The target was a single-stranded DNA-binding protein from Euryarchaeota.

Target sequence: MTLQKLSLADCIRNLKEGINDFYVEVEVLNVERRMITSKGNIFVRALIKEGDTIATLVVWSSVKNTKNIEVIERNPARIRIIRPIKPSEWGTKDYNVDIWAHENITKIEEI

Starting nanobody binder, numbered sequentially along its chain: QVQLVESGGGSVQAGGSLRLSCAASGSTFSIRAMGWFRQAPGKEREGVAALYIPVGVTYYANSVKGRFTVSLDNAKNTVYLQMNSLKPEDTALYYCAANVGGYLTYSDPSSYNYWGQGTQVTVSA

Predicted starting complex, target first:
């Protein structure tokens, strides 16, 4: 792993549009049931924690690449989130989302 | 809009106990976490305890672990801070705070959107 590790709080503060070349390691507190959009896209919302910080993660995928969905739905105790994505303004307002994980950009690993 | 009103402050001898209350009103459905802060004269405001409501996770400053307990009465929209084995260094103005969105770092005042007026706790040697 050559990417820089950030704390969860620093990750959220530093998320930028485009590519975020860092990772975080977090506890998973709660994994909600998947939601499926009318177009068949899947997303799963989870509460994550690192130290004194708790935040909301959404794992989003189309049906073509569900690897991140499969990892989060195992209800793992801890995960690594590699190259997280900044949520859109609508994502933060409507779903209270602090970090997105997208199938083609973000990798979620159980640790 | 959320309004927070603290009560239960007062004076007590060292070794004593107090229970602070924070009653929430308004759009209480939006509250995701409740926290307690304190500020002594000449010091910065510091995080004391917090409760993240959706999963019941609690946080405590190292200086109060084992002595203070945060709890929630959801029916009354009231959070409590039970303070046992009080010490003179616990003397401060205690504030209740609420997070209604965004991430929570329990000890970071900027994580909280709404604040109460504060209630004074004084612990005599």
């Amino acid at each position: 792993m050559t990417l820089q590790k950030l704390s969860l709080a620093d990750c959220i503060r530093n998320l930028k549009e485009g590519i975020n070349d860092f990772y975080v390691e977090v506890e998973v507190l709660n994994v909600e049931r998947r939601m499926i959009t009318s177009k068949g896209n899947i997303f799963v919302r989870a509460l994550i924690k690192e130290g004194d910080t708790i935040a909301t993660l959404v794992v989003w995928s189309s049906v073509k690449n569900t690897k991140n969905i499969e990892v989060i739905e195992r209800n793992p105790a801890r995960i690594r989130i590699i190259r997280p994505i900044k949520p859109s303004e609508w994502g933060t307002k409507d779903y209270n989302v602090d970090i997105w994980a997208h199938e083609n950009i973000t990798k979620i690993e159980e640790i | 809009q959320v309004q927070l009103v603290e009560s239960g402050g007062g004076s007590v001898q060292a070794g004593g106990s107090l229970r602070l209350s924070c009653a929430a009103s308004g759009s209480t459905f939006s509250i995701r976490a409740m926290g307690w802060f304190r500020q002594a004269p000449g010091k910065e405001r510091e995080g004391v305890a917090a409760l993240y409501i959706p999963v019941g996770v609690t946080y405590y400053a190292n200086s109060v672990k084992g002595r203070f307990t945060v709890s929630l009465d959801n029916a009354k929209n009231t959070v409590y801070l039970q303070m046992n084995s009080l010490k003179p260094e616990d003397t401060a103005l205690y504030y209740c705070a609420a997070n209604v969105g965004g991430y929570l770092t329990y000890s970071d005042p900027s994580s909280y959107n709404y604040w109460g007026q504060g209630t004074q706790v004084t612990v005599s040697a």

All structures and binding effects described here were computed, and none was measured.

## Mutant 1: Y59W

Binder Tyr59, in CDR2, lay against target Lys49 and Asp52. Exchanging it for tryptophan gave a mutant that underperformed the starting design in silico. No reliable binding arrangement emerged, so the new contacts were unknown. The larger indole may have been hard to accommodate beside these charged residues.

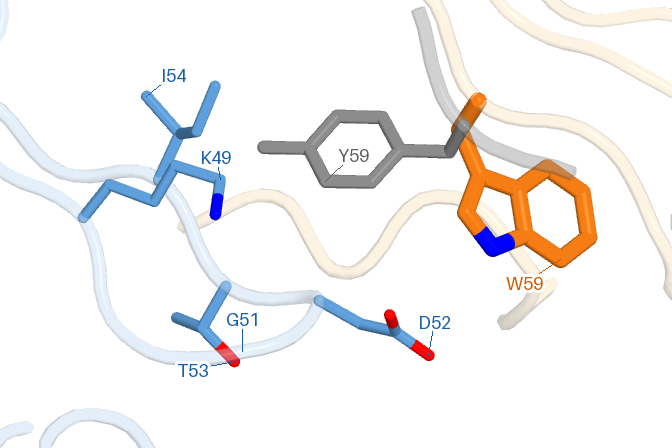
Y59W near target Lys49, Asp52 and Ile54, with the old side chain gray, the new one orange and target residues blue. These views use one predicted model apiece and draw its polar contacts as dashes; the description keeps to bonds found in a majority of the models.

## Mutant 2: Y52L

The ring of binder Tyr52, also in CDR2, rested on target Leu47 and Ile54. Leucine here was predicted to diminish binding, and the complex could not be modelled with confidence. Leucine is hydrophobic too, but perhaps lacked the reach and flat face needed to cover this patch.

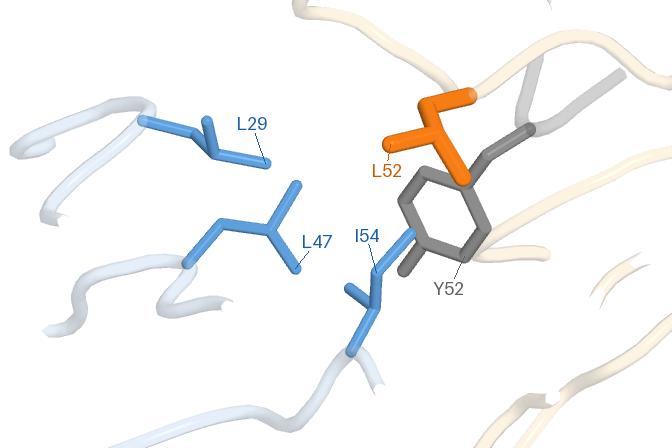
Y52L with target Leu29, Leu47 and Ile54.

## Mutant 3: G102S

In CDR3, binder Gly102 made a backbone hydrogen bond to target Asn96. The serine mutant was inferior by the score, and its placement was uncertain. Glycine permits backbone angles that other residues resist, so even a small side chain may have disturbed the loop.

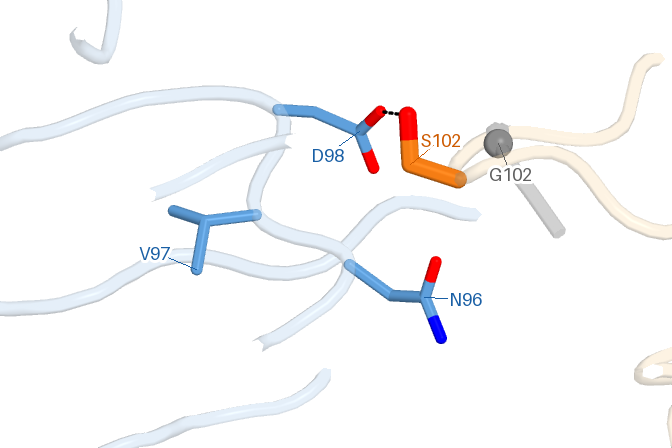
G102S with target Asn96, Val97 and Asp98.

## Mutant 4: R32F

Binder Arg32, in CDR1, hydrogen-bonded to target Thr56 and Asn96 and also leaned on the latter. With phenylalanine in its place, the design underperformed in silico and yielded no dependable complex. A phenyl ring cannot donate those hydrogen bonds, which plausibly made it a poor partner for two polar residues.

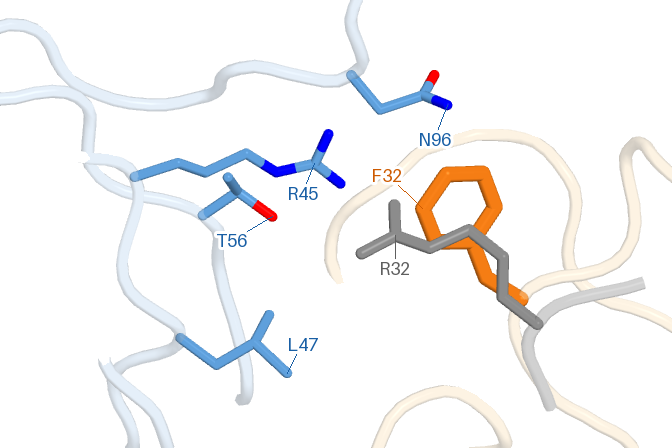
R32F with target Arg45, Leu47, Thr56 and Asn96.

## Mutant 5: Y106H

Binder Tyr106, in CDR3, sat against target Asp52, and their backbones shared a hydrogen bond. Mutation to histidine was predicted to diminish binding. The docking was too uncertain to reveal contacts, but a smaller, more polar ring was apparently no help.

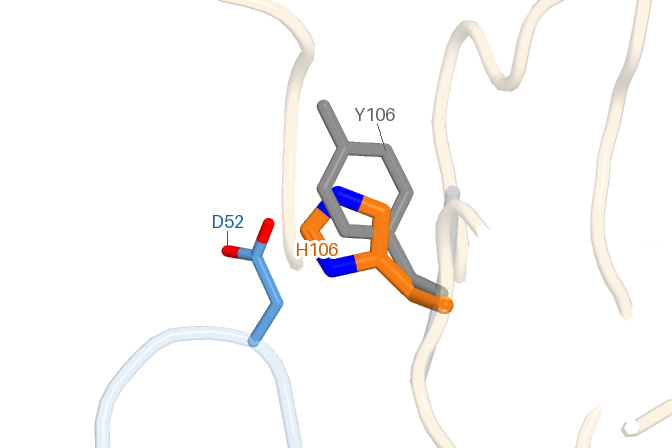
Y106H with target Asp52.

## Mutant 6: G102N

Asparagine replaced binder Gly102, whose backbone bonded to target Asn96. By the score, this mutant was inferior, and it had no well-defined position on the target. As with serine, the new polar group probably could not repay a loss of space or backbone freedom.

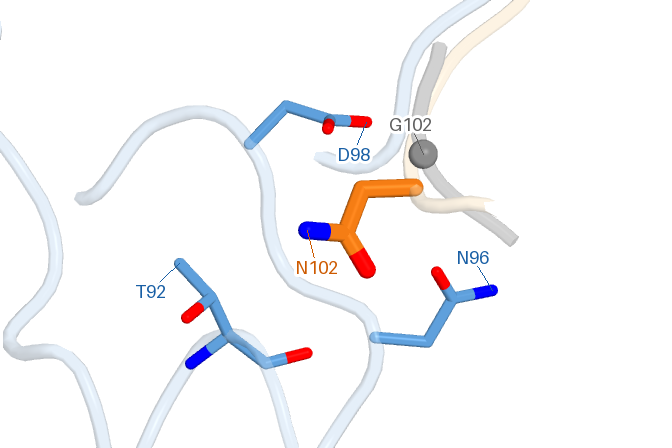
G102N with target Thr92, Asn96 and Asp98.

## Mutant 7: R32T

Threonine took the place of binder Arg32, the hydrogen-bonding partner of target Thr56 and Asn96. The mutant underperformed in silico, with no trustworthy bound model. Threonine is polar but short. Taken with phenylalanine, it suggested that this position needed both reach and polarity.

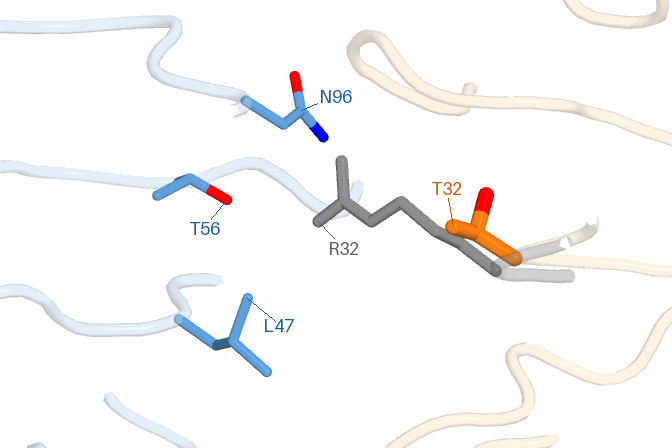
R32T with target Leu47, Thr56 and Asn96.

## Mutant 8: Y106N

Binder Tyr106, which met target Asp52 through packing and a backbone hydrogen bond, became asparagine. The result was inferior by the score, and its binding geometry remained unresolved. An amide could in principle bond to aspartate, but it offers little nonpolar surface, which may have mattered more.

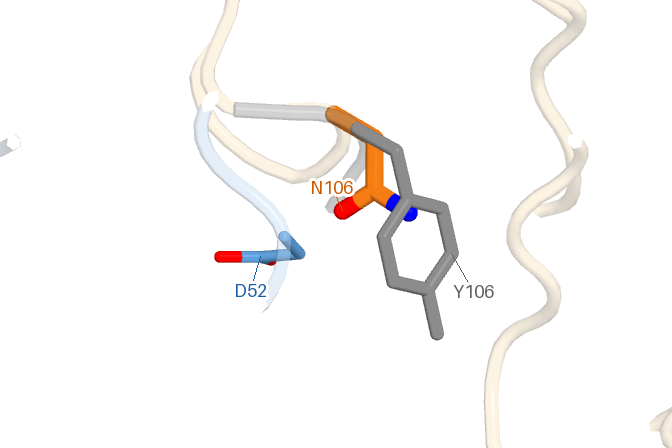
Y106N with target Asp52.

## Mutant 9: Y106L

Leucine was substituted for binder Tyr106, again at the contact with target Asp52. This mutation was predicted to boost binding greatly, and the mutant became the running best.

Leu106 kept the packing and backbone pairing with Asp52, added another hydrogen bond to it through the backbone, and reached target Ile54. Binder Val57 also met Ile54, while binder Ser107 gained backbone and side-chain hydrogen bonds to Asp52. In exchange, binder Tyr59, Tyr103 and Leu104 lost their packing on target Lys49, Thr53 and Ile54, respectively. A nonpolar side chain that fitted against Ile54 probably let the loop settle more closely around Asp52.

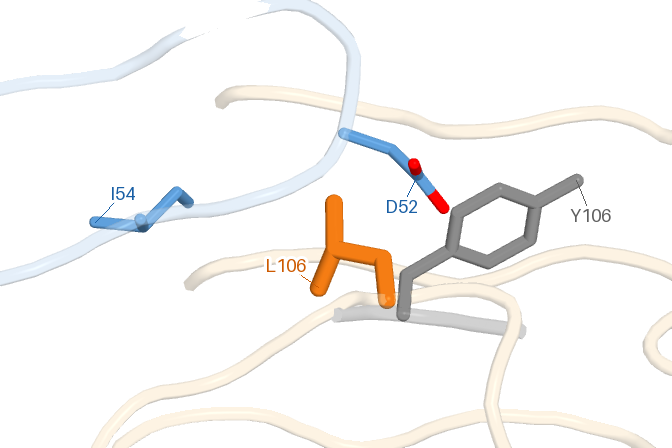
Y106L with target Asp52 and Ile54.

## Mutant 10: S107P

Binder Ser107 held target Asp52 with both backbone and side-chain hydrogen bonds. A proline here underperformed the running best in silico. Pro107 merely rested against Asp52, and neighboring Leu106 lost its packing and one hydrogen bond to that residue. Proline has neither a backbone NH nor a hydroxyl, so the loss of donors was a likely cause.

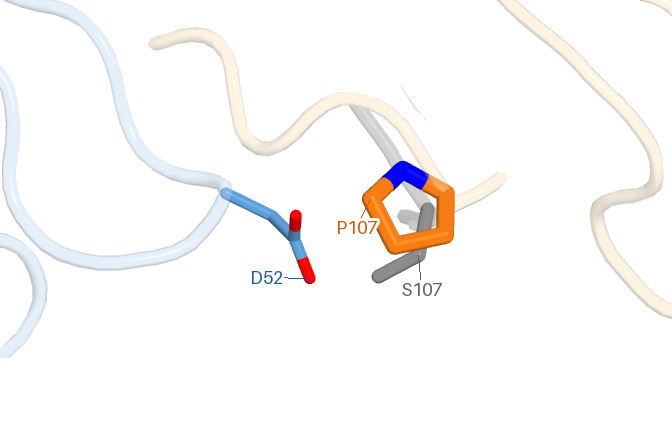
S107P with target Asp52.

## Mutant 11: L106T

Binder Leu106 touched target Asp52 and Ile54 and bonded to Asp52 through its backbone. Changing it to threonine was predicted to diminish binding sharply. No credible complex was obtained. Shorter and more polar, threonine presumably could not reproduce leucine's fit against Ile54.

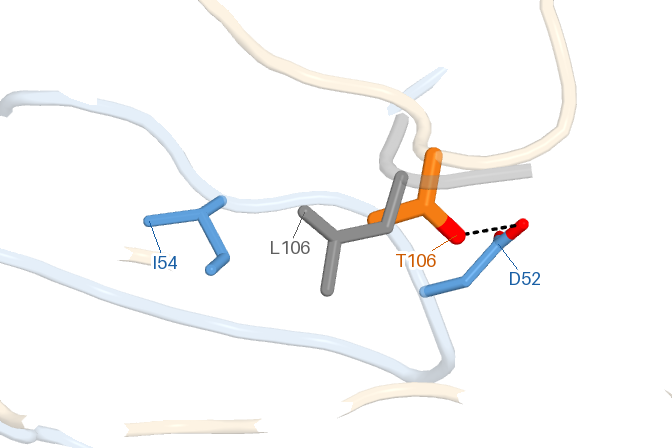
L106T with target Asp52 and Ile54.

## Mutant 12: Y52L

Leucine again replaced binder Tyr52, which covered target Leu47 and Ile54, this time alongside Y106L. The mutant was far inferior to the running best by the score, and its placement was again unreliable. The same direction in two backgrounds supported the idea that this patch preferred a broad ring.

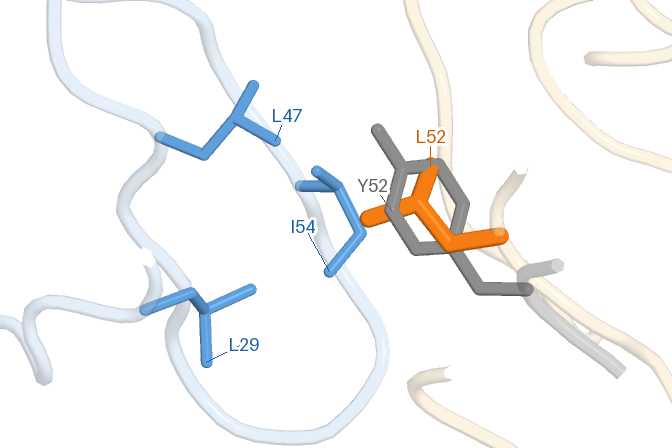
Y52L with target Leu29, Leu47 and Ile54.

## Mutant 13: L104H

Binder Leu104, in CDR3, formed a main-chain hydrogen bond with the backbone of target Ile54. The histidine mutant underperformed in silico. His104 retained that bond, so the contacts did not explain the result. A polar ring may simply have been a poor neighbor for isoleucine.

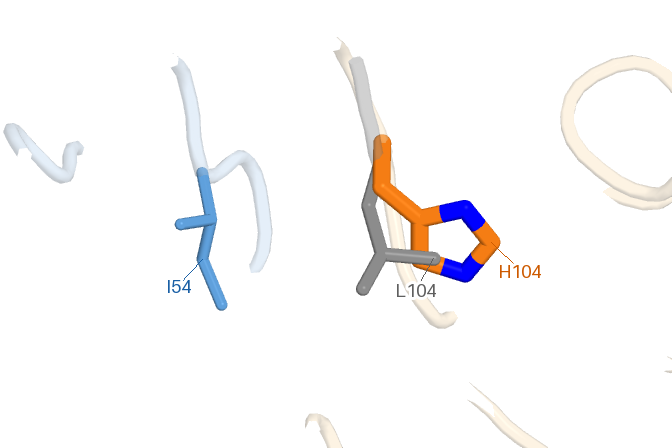
L104H with target Ile54.

## Mutant 14: Y103A

In the running best, binder Tyr103 of CDR3 lay against target Ile12, and its backbone hydrogen-bonded to target Asp98. Trimming it to alanine was predicted to boost binding, and Y103A+Y106L became the running best. Ala103 preserved both interactions and also nestled against Asp98. The ring was apparently dispensable, and removing it may have allowed a closer approach.

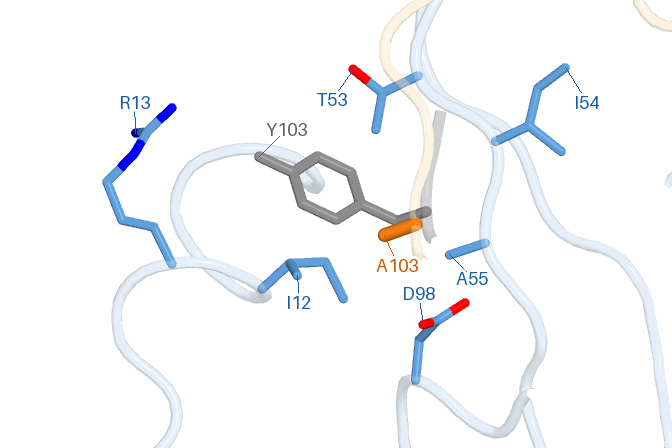
Y103A with target Ile12, Arg13, Ala55 and Asp98.

## Mutant 15: G102P

Binder Gly102, by now only grazing target Asn96 and Asp98, was changed to proline. The score rated this mutant inferior to the running best. Pro102 made similarly faint contact, while binder Leu106 lost its packing on target Asp52. Like the serine and asparagine results, this suggested that glycine mattered for the shape of the loop.

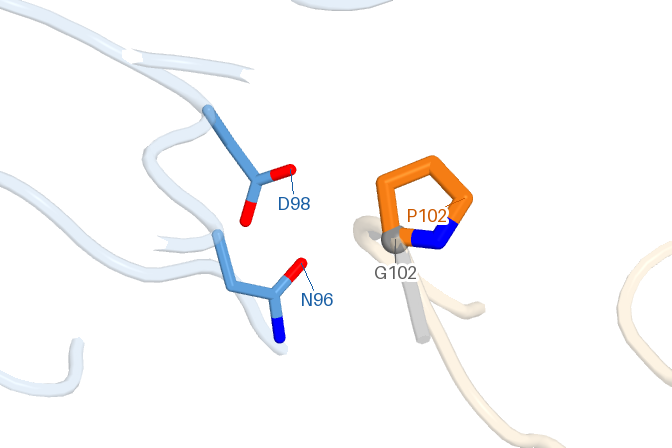
G102P with target Asn96 and Asp98.

## Mutant 16: L106Y

Binder Leu106, lying against target Asp52 and Ile54, was returned to tyrosine with Ala103 in place. The mutant underperformed the running best by a wide margin in silico.

Tyr106 kept the backbone pairing and packing with Asp52 but did not contact Ile54. Binder Tyr59 picked up target Lys49 and Ile54, whereas binder Val57, Ala103 and Thr105 lost packing on target Lys49, Asp98 and Asp52, respectively. The reversal strengthened the inference that leucine's fit against Ile54 organized the surrounding interface.

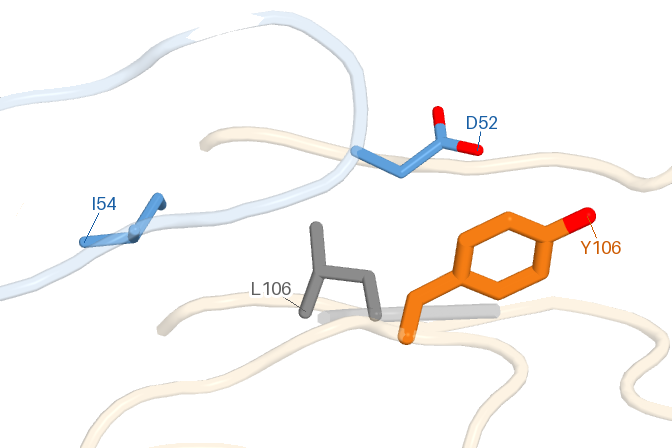
L106Y with target Asp52 and Ile54.

## Mutant 17: Y59W

Binder Tyr59, now resting only on target Asp52, was again enlarged to tryptophan. This was predicted to diminish binding relative to the running best. Trp59 touched the same residue and nothing new. The extra bulk brought no visible benefit, although the contacts left the penalty unexplained.

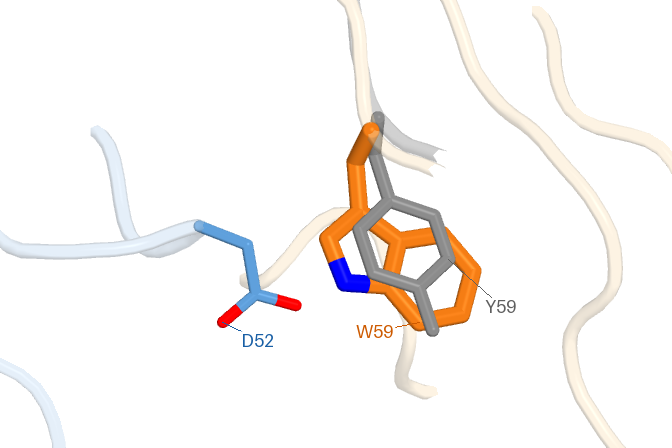
Y59W with target Asp52.

## Mutant 18: L104V

Valine replaced binder Leu104, the backbone partner of target Ile54. The mutant was superior by the score, so Y103A+L104V+Y106L became the running best. Val104 made the same hydrogen bond, and the contacts offered no explanation. Valine favors an extended backbone more than leucine or histidine does, and may have steadied the pairing with the target strand.

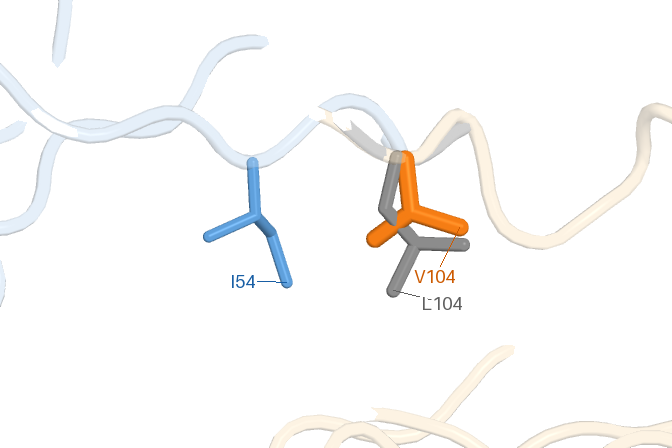
L104V with target Ile54.

## Mutant 19: T105Y

Binder Thr105, in CDR3, pressed against target Asp52 and hydrogen-bonded to target Thr53. With tyrosine here, the design underperformed badly in silico and could not be placed with any certainty. Tyrosine carries its hydroxyl much farther from the backbone, so it probably forfeited the Thr53 bond and crowded the site.

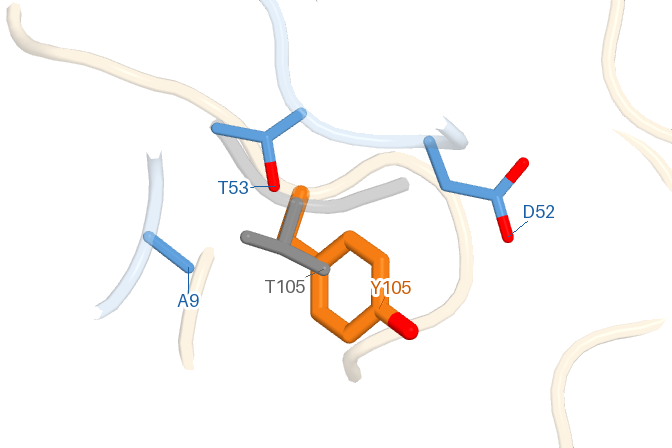
T105Y with target Ala9, Asp52 and Thr53.

## The final design

The overall best was Y103A+L104V+Y106L. It far outperformed the starting design in silico, and its interface was modelled with confidence.

Final sequence: QVQLVESGGGSVQAGGSLRLSCAASGSTFSIRAMGWFRQAPGKEREGVAALYIPVGVTYYANSVKGRFTVSLDNAKNTVYLQMNSLKPEDTALYYCAANVGGAVTLSDPSSYNYWGQGTQVTVSA

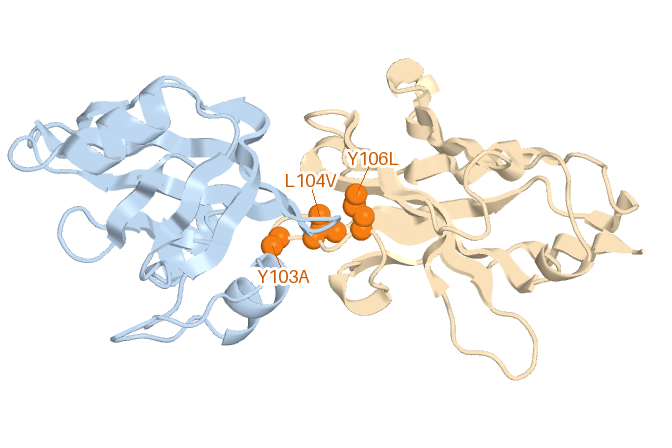
The whole final complex, with the target pale blue, the binder pale orange and the side chains that differ from the start as orange spheres.

## What the target wanted from a binder

The predictions favored a CDR3 that ran along target Asp52 to Ile54, anchored by backbone hydrogen bonds from binder positions 104 and 106. The largest gain came from leucine at 106, which added nonpolar contact with Ile54. Small hydroxyl-bearing residues were favored on either side, with binder Thr105 bonding to target Thr53 and binder Ser107 to target Asp52. Earlier in the loop, the models preferred glycine at 102 beside target Asn96, alanine at 103 against target Ile12, Ala55 and Asp98, and compact, nonpolar valine at 104.

Outside CDR3, the predictions favored keeping binder Tyr52 on target Ile54 and binder Tyr59 on target Asp52. Binder Val55 and Val57, never varied, added contact with target Leu47, Lys49 and Ile54. Binder Arg32, against target Asn96, was preferred to both replacements in the starting design, although it finished near the like charge of target Arg45.

The changes to avoid, according to the predictions, were polar or aromatic residues at binder position 106, replacements for Gly102, proline at 107, histidine at 104, leucine at 52, and extra bulk at 59 or 105.